# Fitting an antibody to a DUF2653 family protein

The surface this antibody covers on its target, a DUF2653 family protein from Aneurinibacillus, is a patch of helices and loops mixing aromatic and charged side chains. All structures and binding changes here are computed, not measured, and may be mistaken.

Target sequence: MKLYFSEQDIIDSCCVFAARQHGCHPEDMEVDLQFHPDQGVHANVRSRLEHAWFHEQDLVDSIAFYLVEYHCFISEHLKVDLTFSEPNGIGAEIIVA

Starting antibody Fv: VH: EVQLVQSGAEVKKPGASVKVSCKASGYTFTDYYIYWVRQAPGQGLEWIGEIDPKNGNTNFNEKFKSRATLTVDTSTSTAYLELSSLRSEDTAVYYCARLDSDGYWGQGTLVTVSS VL: DIQMTQSPSSLSASVGDRVTITCKASQNIYSLLAWFQQKPGKAPKGLIYSASNLLSGVPSRFSGSGSGTDFTLTISSLQPEDFATYYCQQFDSDTGTFGQGTKVEIK

The predicted pose of the binder on its target:
Amino acid sequence: MKLYFSEQDIIDSCCVFAARQHGCHPEDMEVDLQFHPDQGVHANVRSRLEHAWFHEQDLVDSIAFYLVEYHCFISEHLKVDLTFSEPNGIGAEIIVA
Amino acid sequence: EVQLVQSGAEVKKPGASVKVSCKASGYTFTDYYIYWVRQAPGQGLEWIGEIDPKNGNTNFNEKFKSRATLTVDTSTSTAYLELSSLRSEDTAVYYCARLDSDGYWGQGTLVTVSS
Amino acid sequence: DIQMTQSPSSLSASVGDRVTITCKASQNIYSLLAWFQQKPGKAPKGLIYSASNLLSGVPSRFSGSGSGTDFTLTISSLQPEDFATYYCQQFDSDTGTFGQGTKVEIK
């Protein structure tokens, strides 16, 4: 089974994951997804009091965490690949075993 | 400056209940979860549960779920842990904490349960 | 429940030694792991959040690494004030479990 995450789905996943890391609320997080040819996909994650940089593995972990927490997936069954295309921007493909 | 100030030590008999308070200051109380942790004498840290002060939602360690109650009073920025049906093995220091990038802990409250 | 296993349970080391403490989770917890220091008679103090991020005011001799199930706290050059018990805690599940602790004694 394959799932596709839009840019907004990745942002929502990062908000949830970062909120768990910091003991605060997903709605208080701001996420700026970025693509750089040399560094790939990464994100600046900010709240009023906190900020961090999420690299590829942090984004992969965010997506996996979101699927497990909210959609009853099993993390060992997920393979997450980040994608970039000009028409669609940043996204992700998830293969479920 | 962020501070978590807890109520004083308590001595209880088996079967009683205890209510520990945790007053927060130096930040917006509803922005962060409050965690409750205990430590029996000579033992490690044991998570009890957590509460979201924004809406009152809680999660508990299954061990405590039937006996523990977590509440907040947002008007006083205070969190409460109530533990009922106390046993001697509940003798511990009880901590409240705000676990974020700065890791704030209350000073601890000793609860002694003895006949 | 996610079980957290720390190794070793205690150790003795000299000032200036490199000290390594490990923590293993019973399942994938991503990077949702924190490290705490506790001195006798005091509340715990945060050291590391999200596996590798040093908390403000924590000396740079402390570092954390790992993801998934295997995590490490390292003290690069042990100082006399580092005598304490160290705990890991996972934040992935709603049970929030701690490791059993590692007591560090300085000789």
């Amino acid at each position: 089974m394959k799932l596709y995450f839009s840019e907004q789905d990745i942002i929502d996943s990062c908000c949830v994951f970062a909120a768990r890391q910091h003991g605060c609320h997903p709605e208080d997080m701001e996420v700026d997804l970025q693509f750089h040819p040399d560094q790939g996909v990464h994100a600046n994650v900010r709240s009023r009091l906190e900020h961090a940089w999420f690299h590829e593995q942090d984004l992969v972990d965010s997506i996996a965490f979101y699927l497990v927490e909210y959609h009853c997936f099993i993390s060992e069954h997920l393979k997450v690949d980040l994608t970039f295309s000009e028409p669609n921007g940043i996204g992700a493909e998830i293969i479920v075993a | 400056e962020v501070q978590l100030v807890q109520s004083g030590a308590e001595v209880k008999k088996p079967g009683a209940s205890v209510k520990v308070s945790c007053k927060a200051s130096g930040y917006t109380f509803t922005d962060y979860y409050i965690y409750w942790v205990r430590q029996a004498p000579g033992q490690g840290l044991e998570w009890i549960g957590e509460i979201d002060p924004k809406n009152g939602n809680t999660n508990f360690n299954e061990k405590f779920k039937s006996r523990a109650t977590l509440t907040v009073d947002t008007s006083t920025s205070t969190a409460y842990l109530e533990l009922s049906s106390l046993r001697s093995e509940d003798t511990a220091v009880y901590y409240c904490a705000r676990l974020d990038s700065d890791g704030y802990w209350g000073q601890g409250t000793l609860v002694t349960v003895s006949s | 429940d996610i079980q957290m296993t720390q190794s070793p349970s205690s150790l003795s080391a000299s000032v200036g030694d490199r000290v390594t403490i490990t923590c293993k989770a019973s399942q994938n917890i991503y990077s949702l792991l924190a490290w705490f220091q506790q001195k006798p008679g005091k509340a715990p103090k945060g050291l590391i959040y999200s596996a590798s991020n040093l908390l403000s005011g924590v000396p740079s001799r402390f570092s954390g690494s790992g993801s998934g199930t295997d995590f490490t706290l390292t003290i690069s050059s042990l100082q006399p004030e580092d005598f304490a018990t160290y705990y890991c805690q996972q934040f992935d599940s709603d049970t929030g479990t701690f490791g059993q602790g590692t007591k560090v004694e300085i000789k």

H: and L: mark heavy- and light-chain residues, and target residues have no prefix. Numbering is sequential along each chain.

## The target's loop and its flanks

What does H:Y32A + H:D52T + L:S50Q do? In the starting design, H:Y32 rests against C24, H:D52 hydrogen-bonds to H25, and L:S50 to Q21. Computed binding goes down sharply, and no reliable pose emerges. Disturbing three contacts at once may be too much.

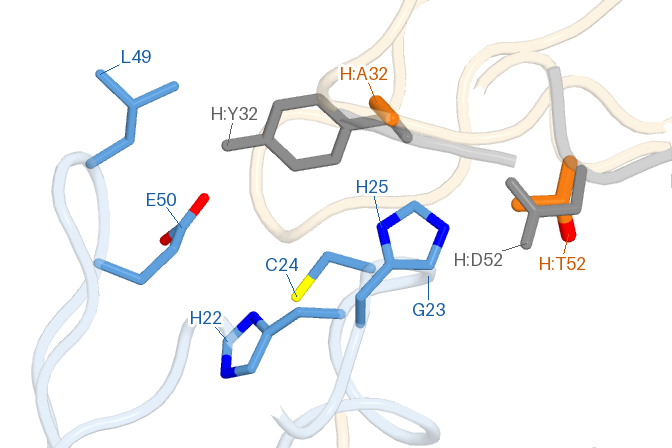
H:Y32A + H:D52T overlaid on the earlier pose near C24 and H25, with old side chains gray, new ones orange and target residues blue. Dashes in these pictures mark polar contacts in a single prediction; the description keeps to bonds found in a majority of the models.

How does H:Y32F + L:F91I + L:S93Y fare? H:Y32 touches C24, the L:F91 backbone hydrogen-bonds to R20, and L:S93 grazes that arginine. The variant comes out far behind in the prediction. Phenylalanine keeps the ring, so the light-chain replacements may matter more, but there is no dependable pose to check.

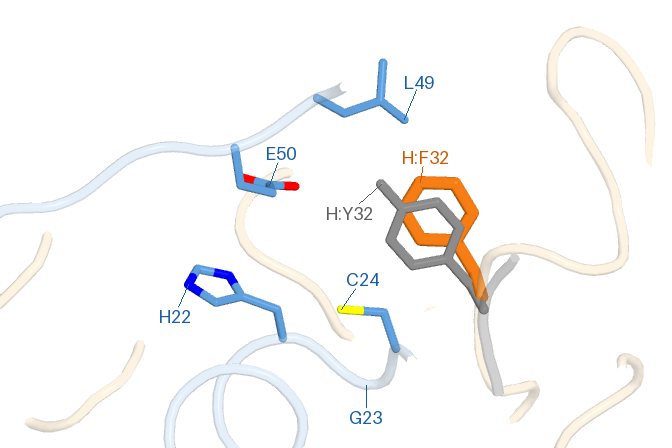
H:Y32F overlaid on the earlier pose near H22, G23 and C24.

What comes of H:D31E + H:D100Q + L:G96A? H:D31 bonds to H25 and forms a salt bridge with R48, but sits near the acidic D28. H:D100 lies near the target's E50, and L:G96 has no steady contact. Computed binding goes up, making this the running best.

H:E31 keeps both partners, and L:A96 brushes R20. H:Q100 hydrogen-bonds to the R20 backbone and lies against Q21 and H22. Nearby, H:S101 switches its hydrogen bond from E50 to H22, and L:S93 gains one to E69. Relief of two like-charge pairings probably helps, though no replacement is tested alone.

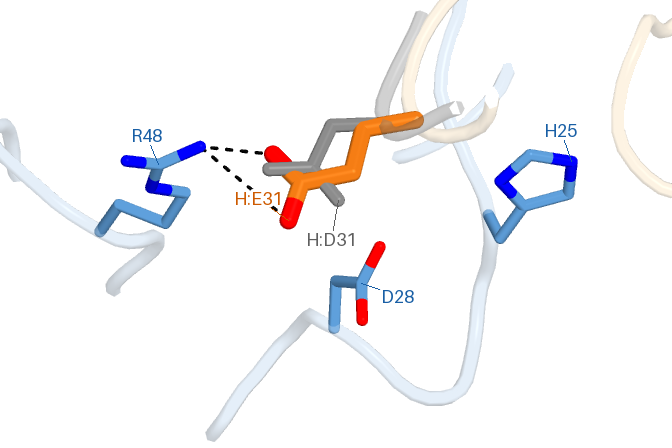
H:D31E beside H25, D28 and R48.

Where does H:E31S + L:S93G + L:T95S lead? H:E31 pairs with R48, L:S93 touches F65 and bonds to E69, and the L:T95 backbone bonds to R20. This variant comes out ahead in the prediction and becomes the running best. H:S31 hydrogen-bonds to R48, L:G93 only skims the target, and L:S95 keeps the backbone bond. The contacts do not explain the gain, though smaller residues may let the loops settle.

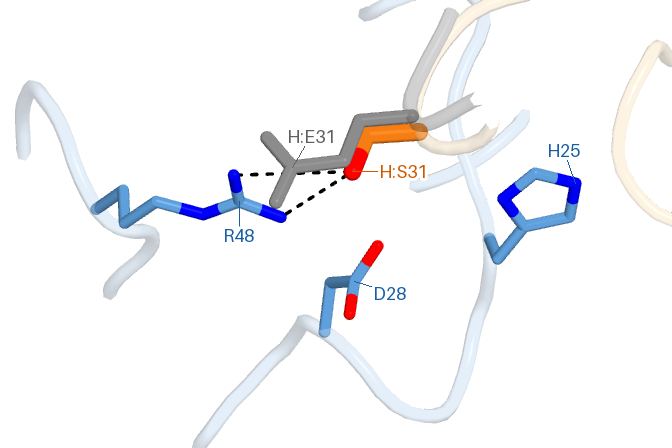
H:E31S beside H25, D28 and R48.

## The helical face and R20

What happens with H:Y32G + H:D102R + L:Y30R? H:Y32 meets C24, H:D102 grazes H22, and L:Y30 lies across F17, D61, A64 and F65. Computed binding goes down steeply. H:G32 and H:R102 make only glancing contact, while L:R30 bonds to S75 but leaves A64. Losing the packing of two aromatic rings is a plausible cause.

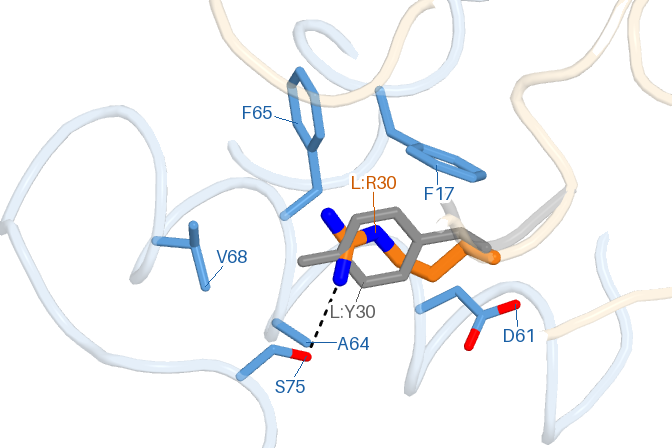
L:Y30R among F17, D61, A64, F65 and S75.

And H:Q100L + L:Y30I + L:S95F? H:Q100 and L:S95 both hydrogen-bond with R20, and L:Y30 covers the patch around F17. In the prediction this falls far behind, without a trustworthy pose. Leucine cannot make glutamine's side-chain hydrogen bonds, and isoleucine lacks tyrosine's flat face, either of which could contribute.

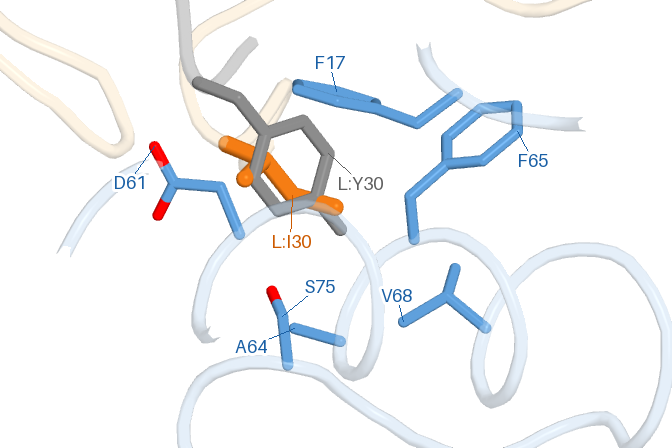
L:Y30I among F17, D61, A64 and F65.

What is the effect of L:Y30E + L:L32R + L:G93L? L:Y30 and L:L32 share F17 and F65, while L:G93 lightly touches R20, F65 and E69. Computed binding goes far down, and the antibody's placement is uncertain. The two phenylalanines likely make poor partners for charged groups, which are costly to remove from water.

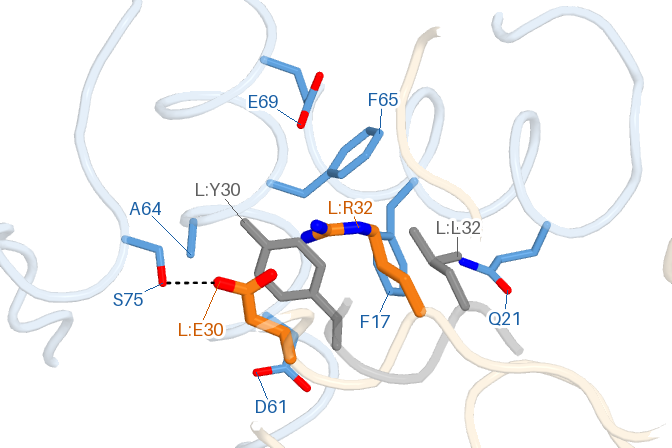
L:Y30E + L:L32R near F17, Q21, D61 and F65.

How does H:K54L + L:G93Y + L:A96M compare? H:K54 touches H25 and forms a salt bridge with E27, while both light-chain residues graze R20. The variant lands far behind in the prediction. H:L54 keeps H25 but loses the bridge, L:Y93 meets V68 and E69, and L:M96 finds no lasting partner. L:L32 and L:F91 also lose contacts with R20, suggesting that added bulk displaces the light chain.

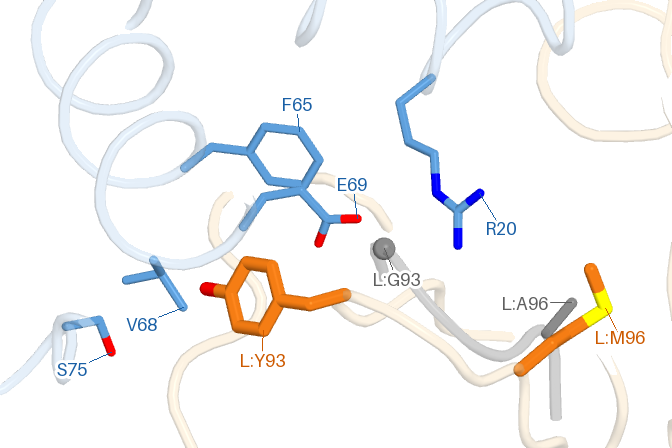
L:G93Y + L:A96M near R20, V68 and E69.

What does L:S95Y do alone? The serine's backbone hydrogen-bonds to R20. Computed binding goes down by a wide margin. Tyrosine holds no steady contact, although the L:G93 backbone picks up a bond to R20. A large ring probably keeps this loop from fitting around the arginine.

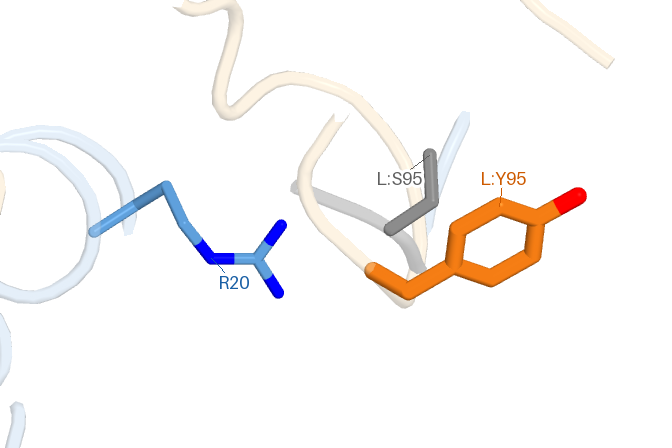
L:S95Y beside R20.

## The heavy chain at G23 and H25

What follows from H:Y35H? The tyrosine only just reaches R20 and G23. Histidine comes out ahead in the prediction and joins the running best. It has no steady target contact itself, but H:Y33 and H:Q100 now press against G23, and H:S101 bonds to Q21, backbone to backbone. Some contacts lapse, including the bond from H:S31 to H25. The smaller ring seems to act indirectly, by letting its neighbors shift.

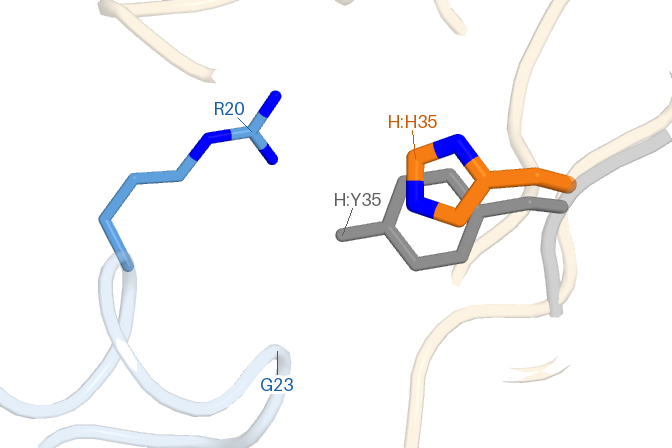
H:Y35H near R20 and G23.

What about H:D52P? The aspartate lies against H25 and hydrogen-bonds to it. Computed binding goes down heavily, leaving no credible pose. Proline cannot supply that bond and restricts the backbone, so both chemistry and loop shape may suffer.

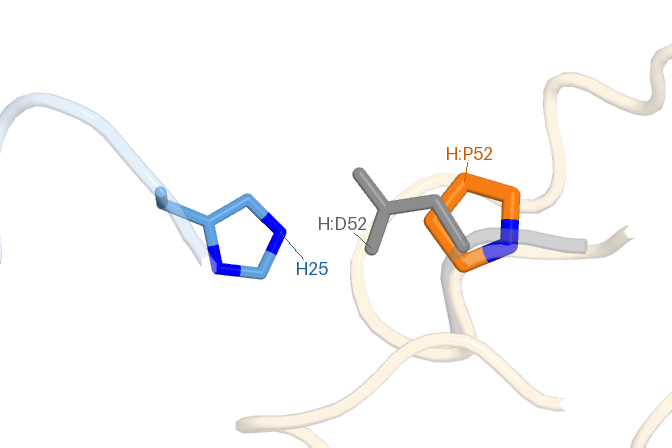
H:D52P overlaid on the earlier pose beside H25.

## Around R20 and the edges of the site

How does L:D94L turn out? The aspartate makes faint contact with R20 and E69. Leucine comes out behind in the prediction. It brushes only E69, although H:S31 regains its bond to H25 and L:Y49 returns to H22. A negative charge near R20 may be useful, or leucine may be too exposed here.

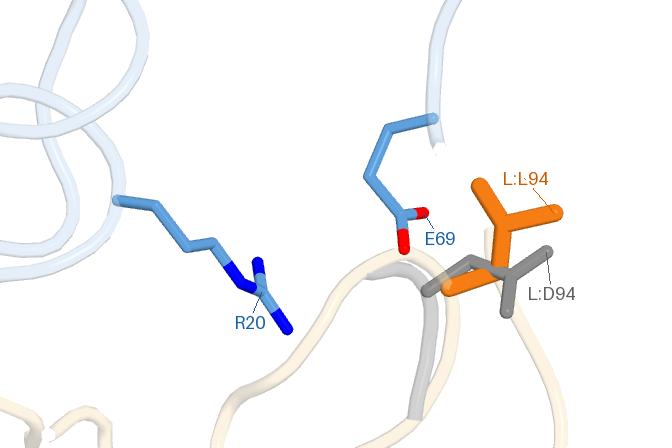
L:D94L near R20 and E69.

What does H:D102A + L:F91L + L:S95G bring? H:D102 skims H22, and both light-chain residues bond to R20 through their backbones. Computed binding goes down markedly. L:L91 keeps its bond, but H:A102 and L:G95 lose touch with the target. R20 also loses its salt bridge with H:E50 and its hydrogen bond with H:Q100. This loosened network likely outweighs a new bond from L:D92.

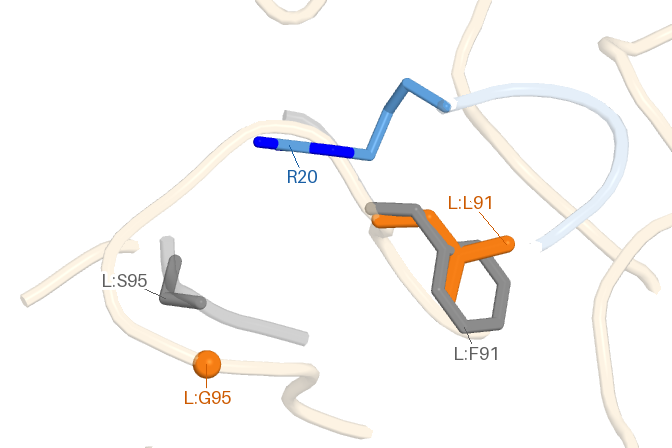
L:F91L + L:S95G beside R20.

Where does H:Y33V + L:N28L + L:L32D stand? H:Y33 holds G23 by packing and a backbone bond, L:N28 grazes S75 and E76, and L:L32 nestles among F17, R20, Q21 and F65. The prediction puts it far behind, with no settled pose. Burying aspartate against two phenylalanines is a likely penalty, though the other replacements may add to it.

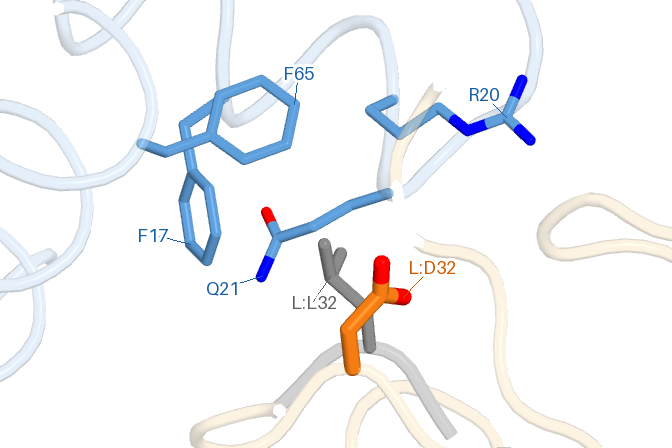
L:L32D overlaid on the earlier pose among F17, R20, Q21 and F65.

What changes with H:S31I? In the running best, this serine lightly touches G23, C24, H25 and D28. Computed binding goes down a long way. Isoleucine rests against R48, and H:D102 ends up near the like-charged target residue E50. Since the longer glutamate is tolerated here, the trouble is probably isoleucine's branched, nonpolar shape in polar surroundings, more than its size.

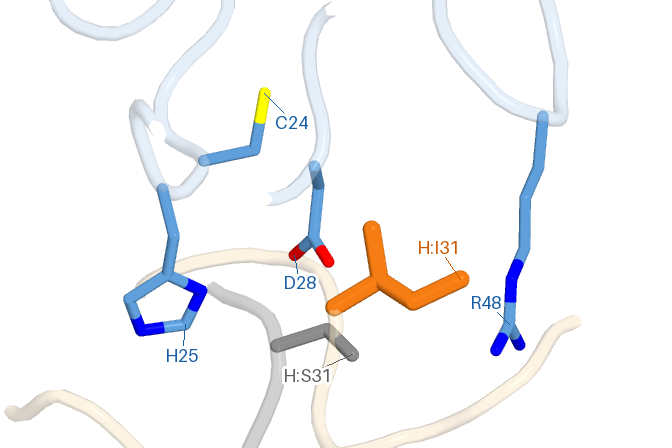
H:S31I near C24, H25, D28 and R48.

How does L:N28L + L:L32V + L:G93P perform? L:N28 skims S75 and E76, L:L32 sits against F17, R20, Q21 and F65, and the L:G93 backbone now bonds to R20. This variant comes out far behind in the prediction. L:L28 meets E76, the shorter L:V32 misses F65, and L:P93 trades its R20 bond for contact with F65 and E69. Those two losses may outweigh the added packing.

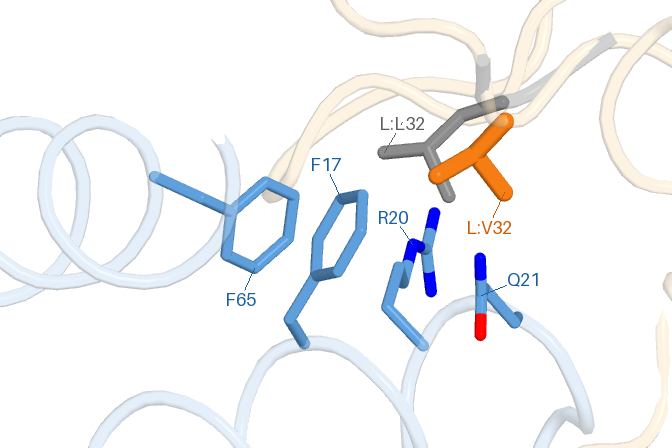
L:L32V among F17, R20, Q21 and F65.

## The whole interface

The best design overall carries H:S31, H:H35, H:Q100, L:G93, L:S95 and L:A96 in place of the original residues. It comes out far ahead of the start in the prediction, with a confidently modelled interface.

Final sequences: VH: EVQLVQSGAEVKKPGASVKVSCKASGYTFTSYYIHWVRQAPGQGLEWIGEIDPKNGNTNFNEKFKSRATLTVDTSTSTAYLELSSLRSEDTAVYYCARLQSDGYWGQGTLVTVSS VL: DIQMTQSPSSLSASVGDRVTITCKASQNIYSLLAWFQQKPGKAPKGLIYSASNLLSGVPSRFSGSGSGTDFTLTISSLQPEDFATYYCQQFDGDSATFGQGTKVEIK

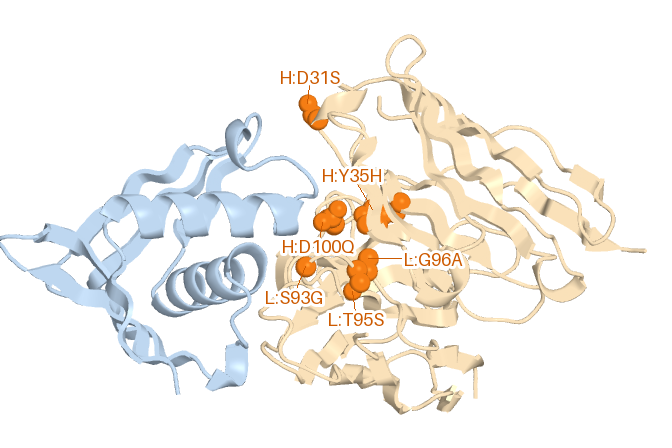
The final complex, with the target pale blue, the binder pale orange and side chains that differ from the start as orange spheres.

What does this target want from a binder? The predictions favor surrounding R20 with polar partners: an acid at H:E50, glutamine at H:Q100, and the backbones of L:F91, L:G93 and L:S95. On the patch around F17 and F65, they favor the aromatic L:Y30 and the nonpolar L:L32. Along the target's loop, the favored design sets the rings of H:Y32 and H:Y33 against C24 and G23, hydrogen-bonds H:S101 to H22 and H:D52 to H25, and pairs the positive H:K54 with E27. Histidine is preferred to tyrosine at heavy position 35.

Single replacements argue against isoleucine at heavy 31, proline at heavy 52, leucine at light 94 and a large ring at light 95. With less certainty, combined replacements suggest avoiding charges on the phenylalanine patch, bulk at light 93, and acids facing the target's D28 or E50.